A helical minibinder against a DUF1499 domain-containing protein

The starting design was a 74-residue minibinder that laid two helices against a DUF1499 domain-containing protein from Maricaulaceae. Every structure and binding effect described here was predicted by computation, not measured.

Target sequence: MADRPFPLDFATLAPDARPRRWLVLPEGFDASAQPDQISPHFKVKPEVLLVRFKALALEQPRVTLVRETEGQVELVQRSRLFRFPDYITAEAMETDGGSALAIYSRAVIGYSDIGVNRKRIMAWLDALSAQLG

Starting binder sequence: RSKALKLLDKAMRNLNKAMFNVYKLFEVADKLEASGGKGAAKKLRSMLLPIGYSLIGAMIAIDYAEKYVKELEQ

Here is the predicted structure of the unmutated complex.
Amino acid sequence: MADRPFPLDFATLAPDARPRRWLVLPEGFDASAQPDQISPHFKVKPEVLLVRFKALALEQPRVTLVRETEGQVELVQRSRLFRFPDYITAEAMETDGGSALAIYSRAVIGYSDIGVNRKRIMAWLDALSAQLG
Amino acid sequence: RSKALKLLDKAMRNLNKAMFNVYKLFEVADKLEASGGKGAAKKLRSMLLPIGYSLIGAMIAIDYAEKYVKELEQ
């Protein structure tokens, strides 16, 4: 059963109460939830940033595109063997002089991801910063 | 949070731990194979697969039960 909203409204998002998610928001973004991490600033337009994020994510093991709109992408990464789905929804937002990302990465089965969503997003953002910066 | 939702949450926590141990047992099978024990590794993996799928089924069932109990308690 897929009752995941899309497009995701990052301003009103209520993140999963279970410790199986990682939320990134741009600095100063007005949202009801507190992010787990503040997005890096990127010196590219939001459209470019989102395309580059999508491309980087799709090159990772067992990642595929679920759906997208003009301003958002949703991807899934499935675990080895049992193919547990983790969903990653991202939106690029304009900032002064560039852009930043809002990202919600989360498991939908189980209780704790034992840091998997944090590790994934930190690694993807590090790689993206190396590509763009 | 009601007693029923607390018990379902605890059941999910325990299944989550069991599932991670199943993944660790696949690592044991990998080490057996690397040490020349291909037959033992193959047999262990064949036993672990149905255990993993049974745990996944239980996790999915708990998610359905949580949704139903939340509806009852509204």
């Amino acid at each position: 059963m897929a009752d995941r909203p899309f497009p995701l409204d990052f301003a009103t998002l209520a993140p999963d109460a279970r410790p199986r998610r990682w939320l990134v928001l741009p600095e100063g973004f007005d949202a009801s939830a507190q992010p787990d991490q503040i997005s890096p600033h990127f010196k590219v337009k939001p459209e470019v940033l989102l395309v580059r994020f999508k491309a980087l994510a799709l090159e990772q093991p067992r990642v595929t595109l679920v759906r997208e709109t003009e301003g958002q992408v949703e991807l899934v990464q499935r675990s080895r063997l049992f193919r547990f789905p983790d969903y990653i929804t991202a939106e690029a937002m304009e900032t002064d002089g560039g852009s930043a990302l809002a990202i919600y990465s989360r498991a939908v089965i189980g209780y704790s991801d034992i840091g998997v969503n944090r590790k994934r997003i930190m690694a993807w953002l590090d790689a993206l910063s190396a590509q763009l910066g | 949070r009601s007693k029923a939702l607390k018990l379902l949450d605890k059941a999910m926590r325990n299944l989550n731990k069991a599932m991670f141990n199943v993944y660790k047992l696949f690592e044991v099978a990998d080490k057996l194979e690397a040490s020349g024990g291909k037959g033992a590794a193959k047999k262990l993996r064949s036993m672990l697969l149905p255990i993993g799928y049974s745990l996944i089924g239980a996790m999915i069932a708990i998610d359905y039960a949580e949704k139903y109990v939340k509806e009852l308690e509204q």

Helix 1 of the binder ran from the target loop bearing Gly110 and Tyr111 to a hydrophobic patch formed by the target's Leu81, Phe82 and Phe84. Helix 2 shared that patch and added salt bridges to the target's Arg18 and Asp3.

Round 1 paired Met19Leu in helix 1 with Tyr64Val in helix 2. Met19 had rested on the target's Phe82 and Phe84, while Tyr64 had no consistent contact. The variant's predicted binding was weaker than that of the running best, still the starting design, and its position on the target was uncertain. Branched leucine may have fitted the rings less well than flexible methionine, but either substitution could have been responsible.

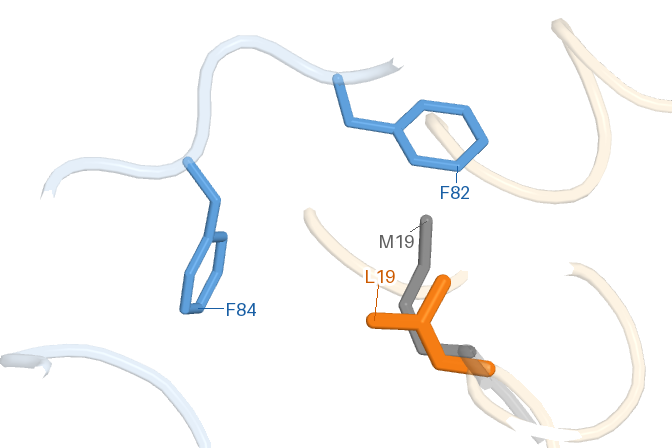
Met19Leu beside target Phe82 and Phe84, with the old side chain gray, the new one orange and target residues blue. Dashes in these pictures mark polar contacts in a single prediction; the text counts only contacts that most of the models share.

Round 2 combined Phe20Glu in helix 1 with Leu49Phe in helix 2, replacing residues that touched the target's Ile114 and Phe82, respectively. No real effect on affinity was expected, and the pair was not kept. Glu20 still met Ile114, and Phe49 reached target Leu81 as well as Phe82. However, binder Tyr23 lost its hydrogen bonds and Met19 left target Phe84, so gains and losses may have cancelled.

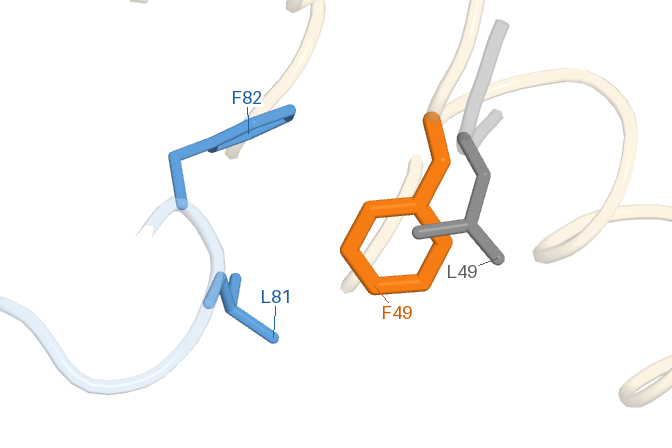
Leu49Phe beside target Leu81 and Phe82.

Round 3 tested Met12Arg in helix 1, where methionine lay against the target's Arg18, Gly110 and Tyr111. Versus the running best, the variant was predicted to bind far worse. No reliable bound arrangement emerged. A plausible cause was the placement of a positive charge beside target Arg18, in a site that had held a nonpolar side chain.

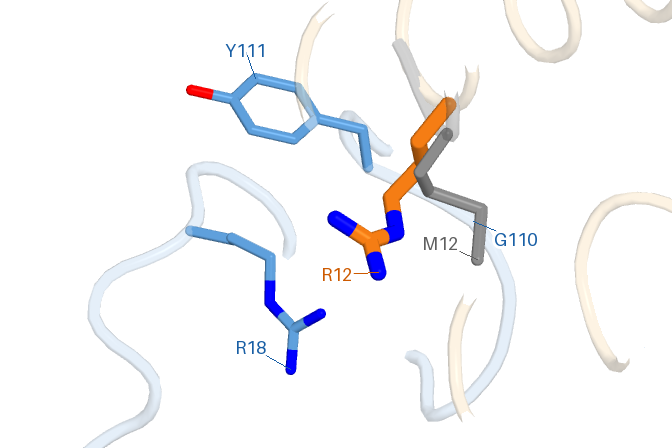
Met12Arg beside target Arg18, Gly110 and Tyr111.

Round 4 made the substitution Asn16Phe, one turn further along. Asn16 had touched target Tyr111 and hydrogen-bonded to the backbone there and at Ser112. Taken alone, this variant was expected to bind less tightly than the running best. It could not be placed with confidence. A phenylalanine side chain cannot make those hydrogen bonds, and its ring perhaps offered too little in exchange.

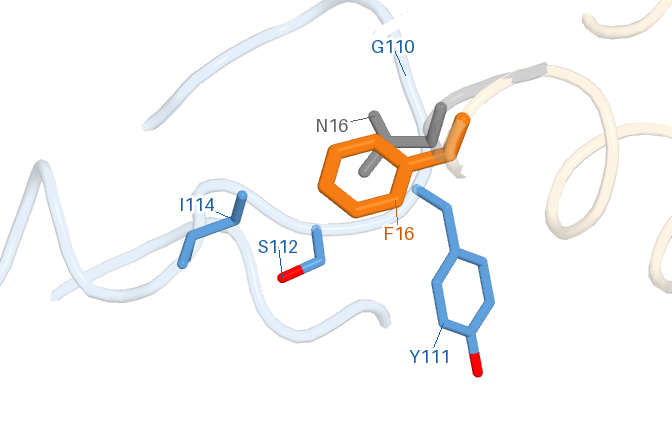
Asn16Phe beside target Gly110, Tyr111, Ser112 and Ile114.

Round 5 replaced the same asparagine through Asn16Trp and added Ile56Tyr in helix 2, where isoleucine touched the target's Phe82 and Phe84. Modelled binding was on par with that of the running best, which stayed unchanged. Trp16 spread over target Gly110, Tyr111, Ser112 and Ile114 and hydrogen-bonded to the Ser112 backbone. Tyr56 met target Phe84 and Ile109, and binder Ile60 also reached Ile109, but the salt bridges from binder Asp63 and Lys67 disappeared. Tryptophan's ring NH may have supplied what phenylalanine lacked, although compensation by Tyr56 was also possible.

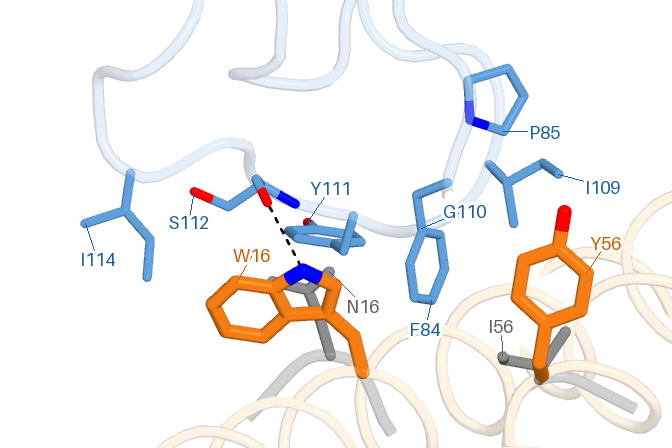
Asn16Trp and Ile56Tyr among target Phe84, Ile109, Tyr111, Ser112 and their neighbors.

Round 6 introduced Tyr23Ala in helix 1. The tyrosine had hydrogen-bonded to the target's Ser79 and Arg80 backbone while leaning on Leu81 and Phe82. The computed effect on affinity was detrimental. Ala23 made no lasting contact, and binder Lys67 lost its salt bridge to target Asp3. A methyl group presumably could replace neither the ring's packing nor the hydroxyl's bonding.

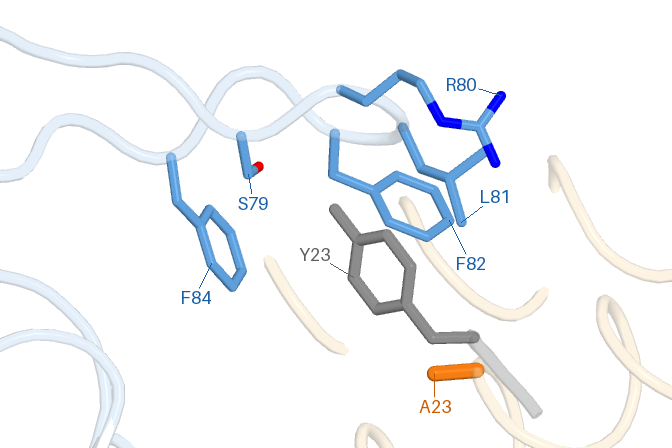
Tyr23Ala beside target Ser79, Arg80, Leu81, Phe82 and Phe84.

Round 7 joined Arg13Phe in helix 1 to Tyr53Asn in helix 2. Arg13 had lain against target Tyr111 and hydrogen-bonded to it, while Tyr53 rested on target Phe82. The variant was predicted to bind better than the running best and took its place, carrying both substitutions forward. Phe13 packed against Tyr111, Asn53 only grazed Phe82, and binder Asp63 and Lys67 lost their salt bridges. Pairing two aromatic rings may have helped, but neither substitution was tested separately.

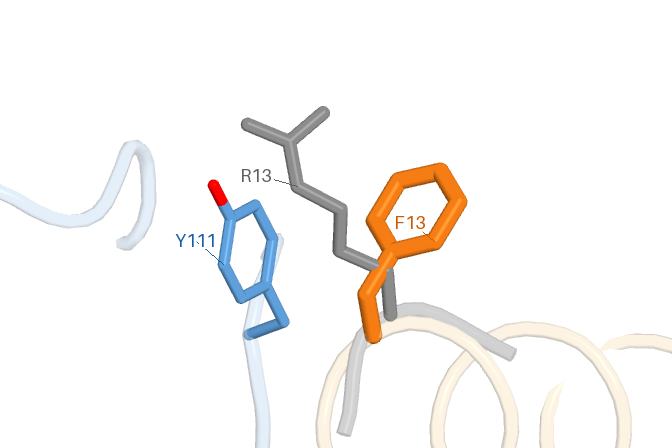
Arg13Phe beside target Tyr111.

Round 8 tried Phe20Glu with Ser46Glu in helix 2. Phe20 now touched the target's Asp113 and Ile114, whereas Ser46 had no regular partner. This variant was expected to bind less tightly than the running best. Glu20 retained only Ile114, Glu46 found no partner, and binder Tyr23 lost its hydrogen bonds and a contact with target Phe84. Repulsion between Glu20 and target Asp113 may have shifted helix 1.

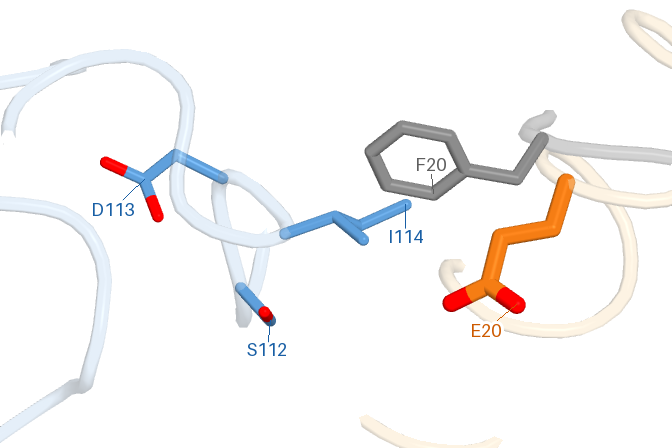
Phe20Glu beside target Ser112, Asp113 and Ile114.

Round 9 combined Asp9Ala in helix 1 with Met59Pro in helix 2. Asp9 had formed a salt bridge with target Arg18 and touched Tyr111, while Met59 covered target Phe84 and Ile109. Predicted binding was far weaker than that of the running best, with no dependable placement on the target. Alanine removed a charge, and proline, lacking a backbone NH, tends to disrupt helices. Either could have done the damage.

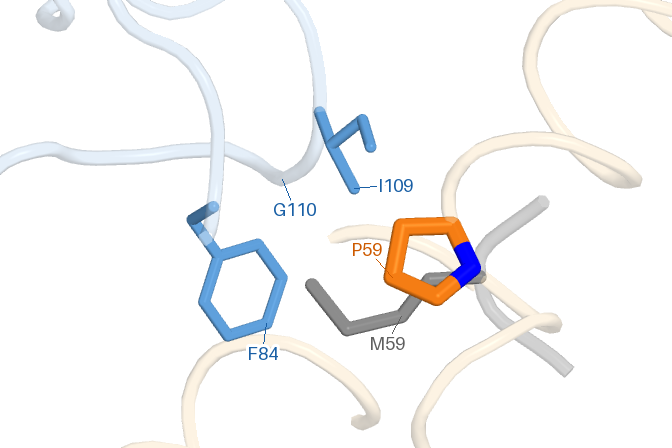
Met59Pro, laid onto the earlier design's pose, beside target Phe84, Ile109 and Gly110.

Round 10 brought together Met12Tyr and Asn16Leu. Both original residues touched target Gly110 and Tyr111, with Met12 also meeting Arg18 and Asn16 bonding to the loop's backbone. The expected effect on affinity was severely detrimental, and the bound geometry was unresolved. A rigid tyrosine may have crowded the loop, while leucine offered no side-chain hydrogen bond, but their shares could not be separated.

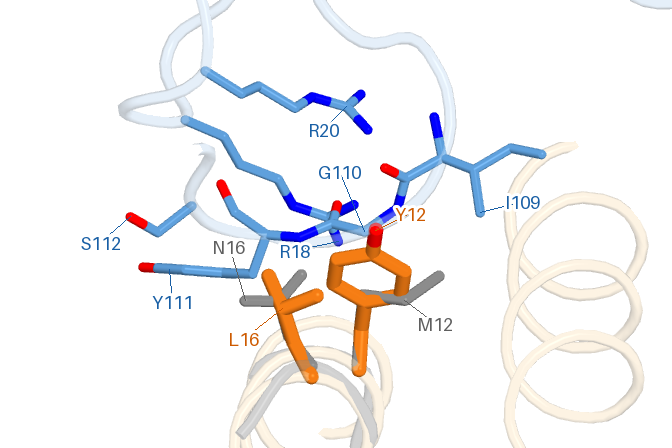
Met12Tyr and Asn16Leu, laid onto the earlier design's pose, near target Arg18, Gly110, Tyr111 and Ser112.

Round 11 applied Phe20Glu by itself, removing the ring that lay on target Asp113 and Ile114. Versus the running best, it was computed to bind worse. Glu20 kept only Ile114, and binder Tyr23 suffered the same losses as in round 8, although binder Asp63 regained its salt bridge to target Arg18. Glu20 was thus enough to explain that earlier setback, probably by putting one carboxylate near another. Its neutral showing in round 2 may have reflected Phe49 or the different parent design.

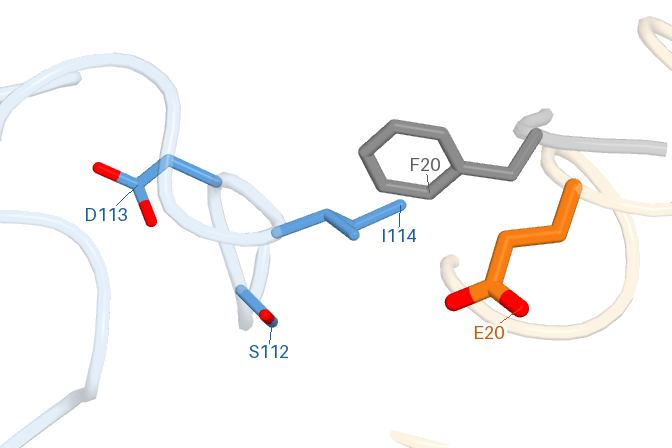
Phe20Glu with target Ser112, Asp113 and Ile114.

Round 12 altered helix 2 with Met59Val and Asp63Glu. Met59 had packed against target Phe84 and Ile109, while Asp63 merely brushed target Arg18, Val108 and Ile109. The variant was predicted to bind much less tightly than the running best, and its contacts could not be assigned reliably. Short, beta-branched valine has less reach than methionine and suits a helix less well, which may explain the loss, though Glu63 could have contributed.

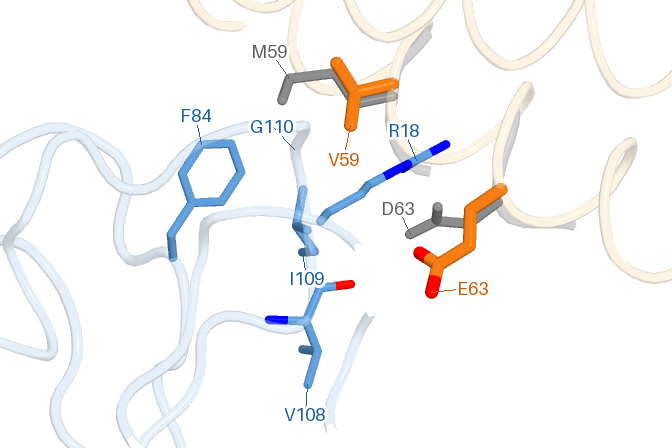
Met59Val and Asp63Glu near target Arg18, Phe84, Val108, Ile109 and Gly110.

Round 13 paired Phe20Asp with Lys67Gln in helix 2. Phe20 sat on target Asp113 and Ile114, and Lys67 just skimmed target Ala2. Modelled binding was weaker than that of the running best. Asp20 scarcely reached Ile114, Gln67 only brushed target Met1 and Ala2, and binder Tyr23 again lost its hydrogen bonds. New packing of binder Asn53 on target Phe82 and binder Ile60 on target Met1 apparently did not compensate. The resemblance to Phe20Glu suggested that the acid was the cause.

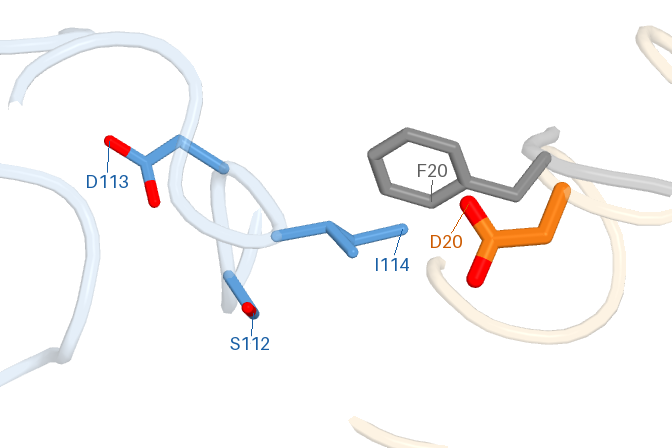
Phe20Asp beside target Ser112, Asp113 and Ile114.

Round 14 combined Tyr23Val with Glu66Gln in helix 2. Tyr23 had bonded to target Ser79 and Arg80 and touched Leu81, Phe82 and Phe84, while Glu66 formed a salt bridge with target Arg18. The predicted effect on affinity was unfavorable. Val23 held only Phe82, and Gln66 made a hydrogen bond to Arg18. Binder Asp63 regained its bridge to that arginine, but Phe20 left target Asp113 and Met59 left target Phe84. As in round 6, losing tyrosine was a likely cause, though the lost charge may also have mattered.

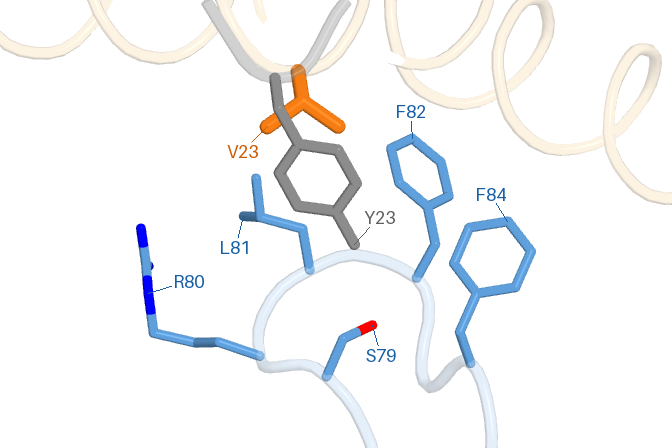
Tyr23Val beside target Ser79, Arg80, Leu81, Phe82 and Phe84.

Round 15 tested Ile56Lys, replacing the helix 2 isoleucine that rested on target Phe82 and Phe84. The variant was predicted to bind far better than the running best, and the substitution was carried forward. Lys56 kept both contacts and added a hydrogen bond to the Phe82 backbone. Binder Asn53 also settled onto Phe82, while Tyr23 left Phe84. Lysine's long hydrocarbon stem probably preserved the packing while delivering its amino group to a backbone carbonyl.

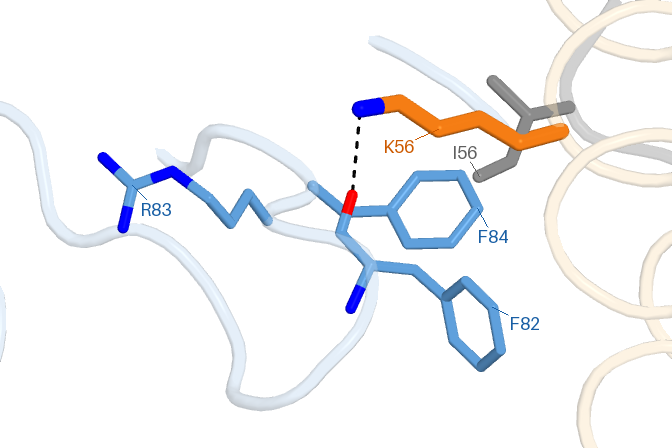
Ile56Lys beside target Phe82, Arg83 and Phe84.

Round 16 made the substitution Lys56Gln, exchanging the lysine that touched both target rings and bonded to the Phe82 backbone. This variant was expected to bind about as tightly as the running best, so lysine stayed. Gln56 retained the hydrogen bond and the Phe84 contact but no longer packed against Phe82. Since glutamine is neutral, the hydrogen bond seemed more important than the positive charge.

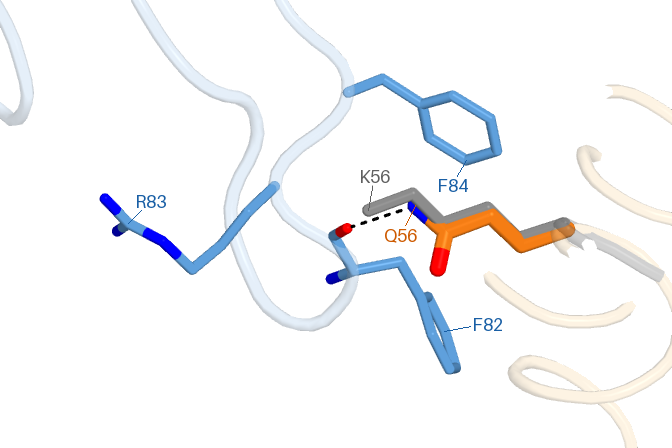
Lys56Gln beside target Phe82, Arg83 and Phe84.

The best design overall came from round 15. It carried Arg13Phe, Tyr53Asn and Ile56Lys, had a confidently modelled interface, and was predicted to bind far better than the starting design.

Final binder sequence: RSKALKLLDKAMFNLNKAMFNVYKLFEVADKLEASGGKGAAKKLRSMLLPIGNSLKGAMIAIDYAEKYVKELEQ

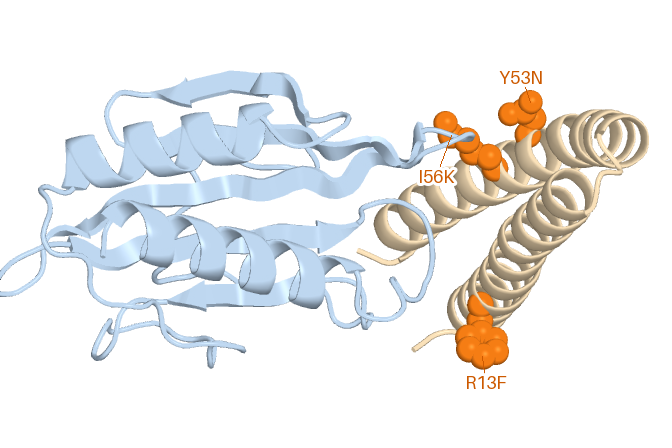
The whole final complex, with the target pale blue, the binder pale orange and the side chains changed by Arg13Phe, Tyr53Asn and Ile56Lys as orange spheres.

Against this target, the predictions favored side chains that combined packing with a hydrogen bond to the backbone. The clearest case was binder position 56, where a long donor, lysine or glutamine, reached the backbone of target Phe82. Binder Tyr23 played a similar part at target Arg80, as did Asn16 at target Tyr111 and Ser112. Around them, binder Met19, Val22, Phe26, Leu49 and Met59 covered the hydrophobic patch, Met12 fitted against the target's Gly110 loop, and acidic Asp9 and Glu66 paired with target Arg18. Binder Phe13 and Asn53 were favored as a pair.

The predictions disfavored arginine at binder position 12, phenylalanine at 16, an acid at 20 and a small side chain at 23. Tyrosine at 12, leucine at 16 or 19, and proline or valine at 59 also appeared in variants expected to bind worse, but always alongside a second substitution, so those warnings were less certain.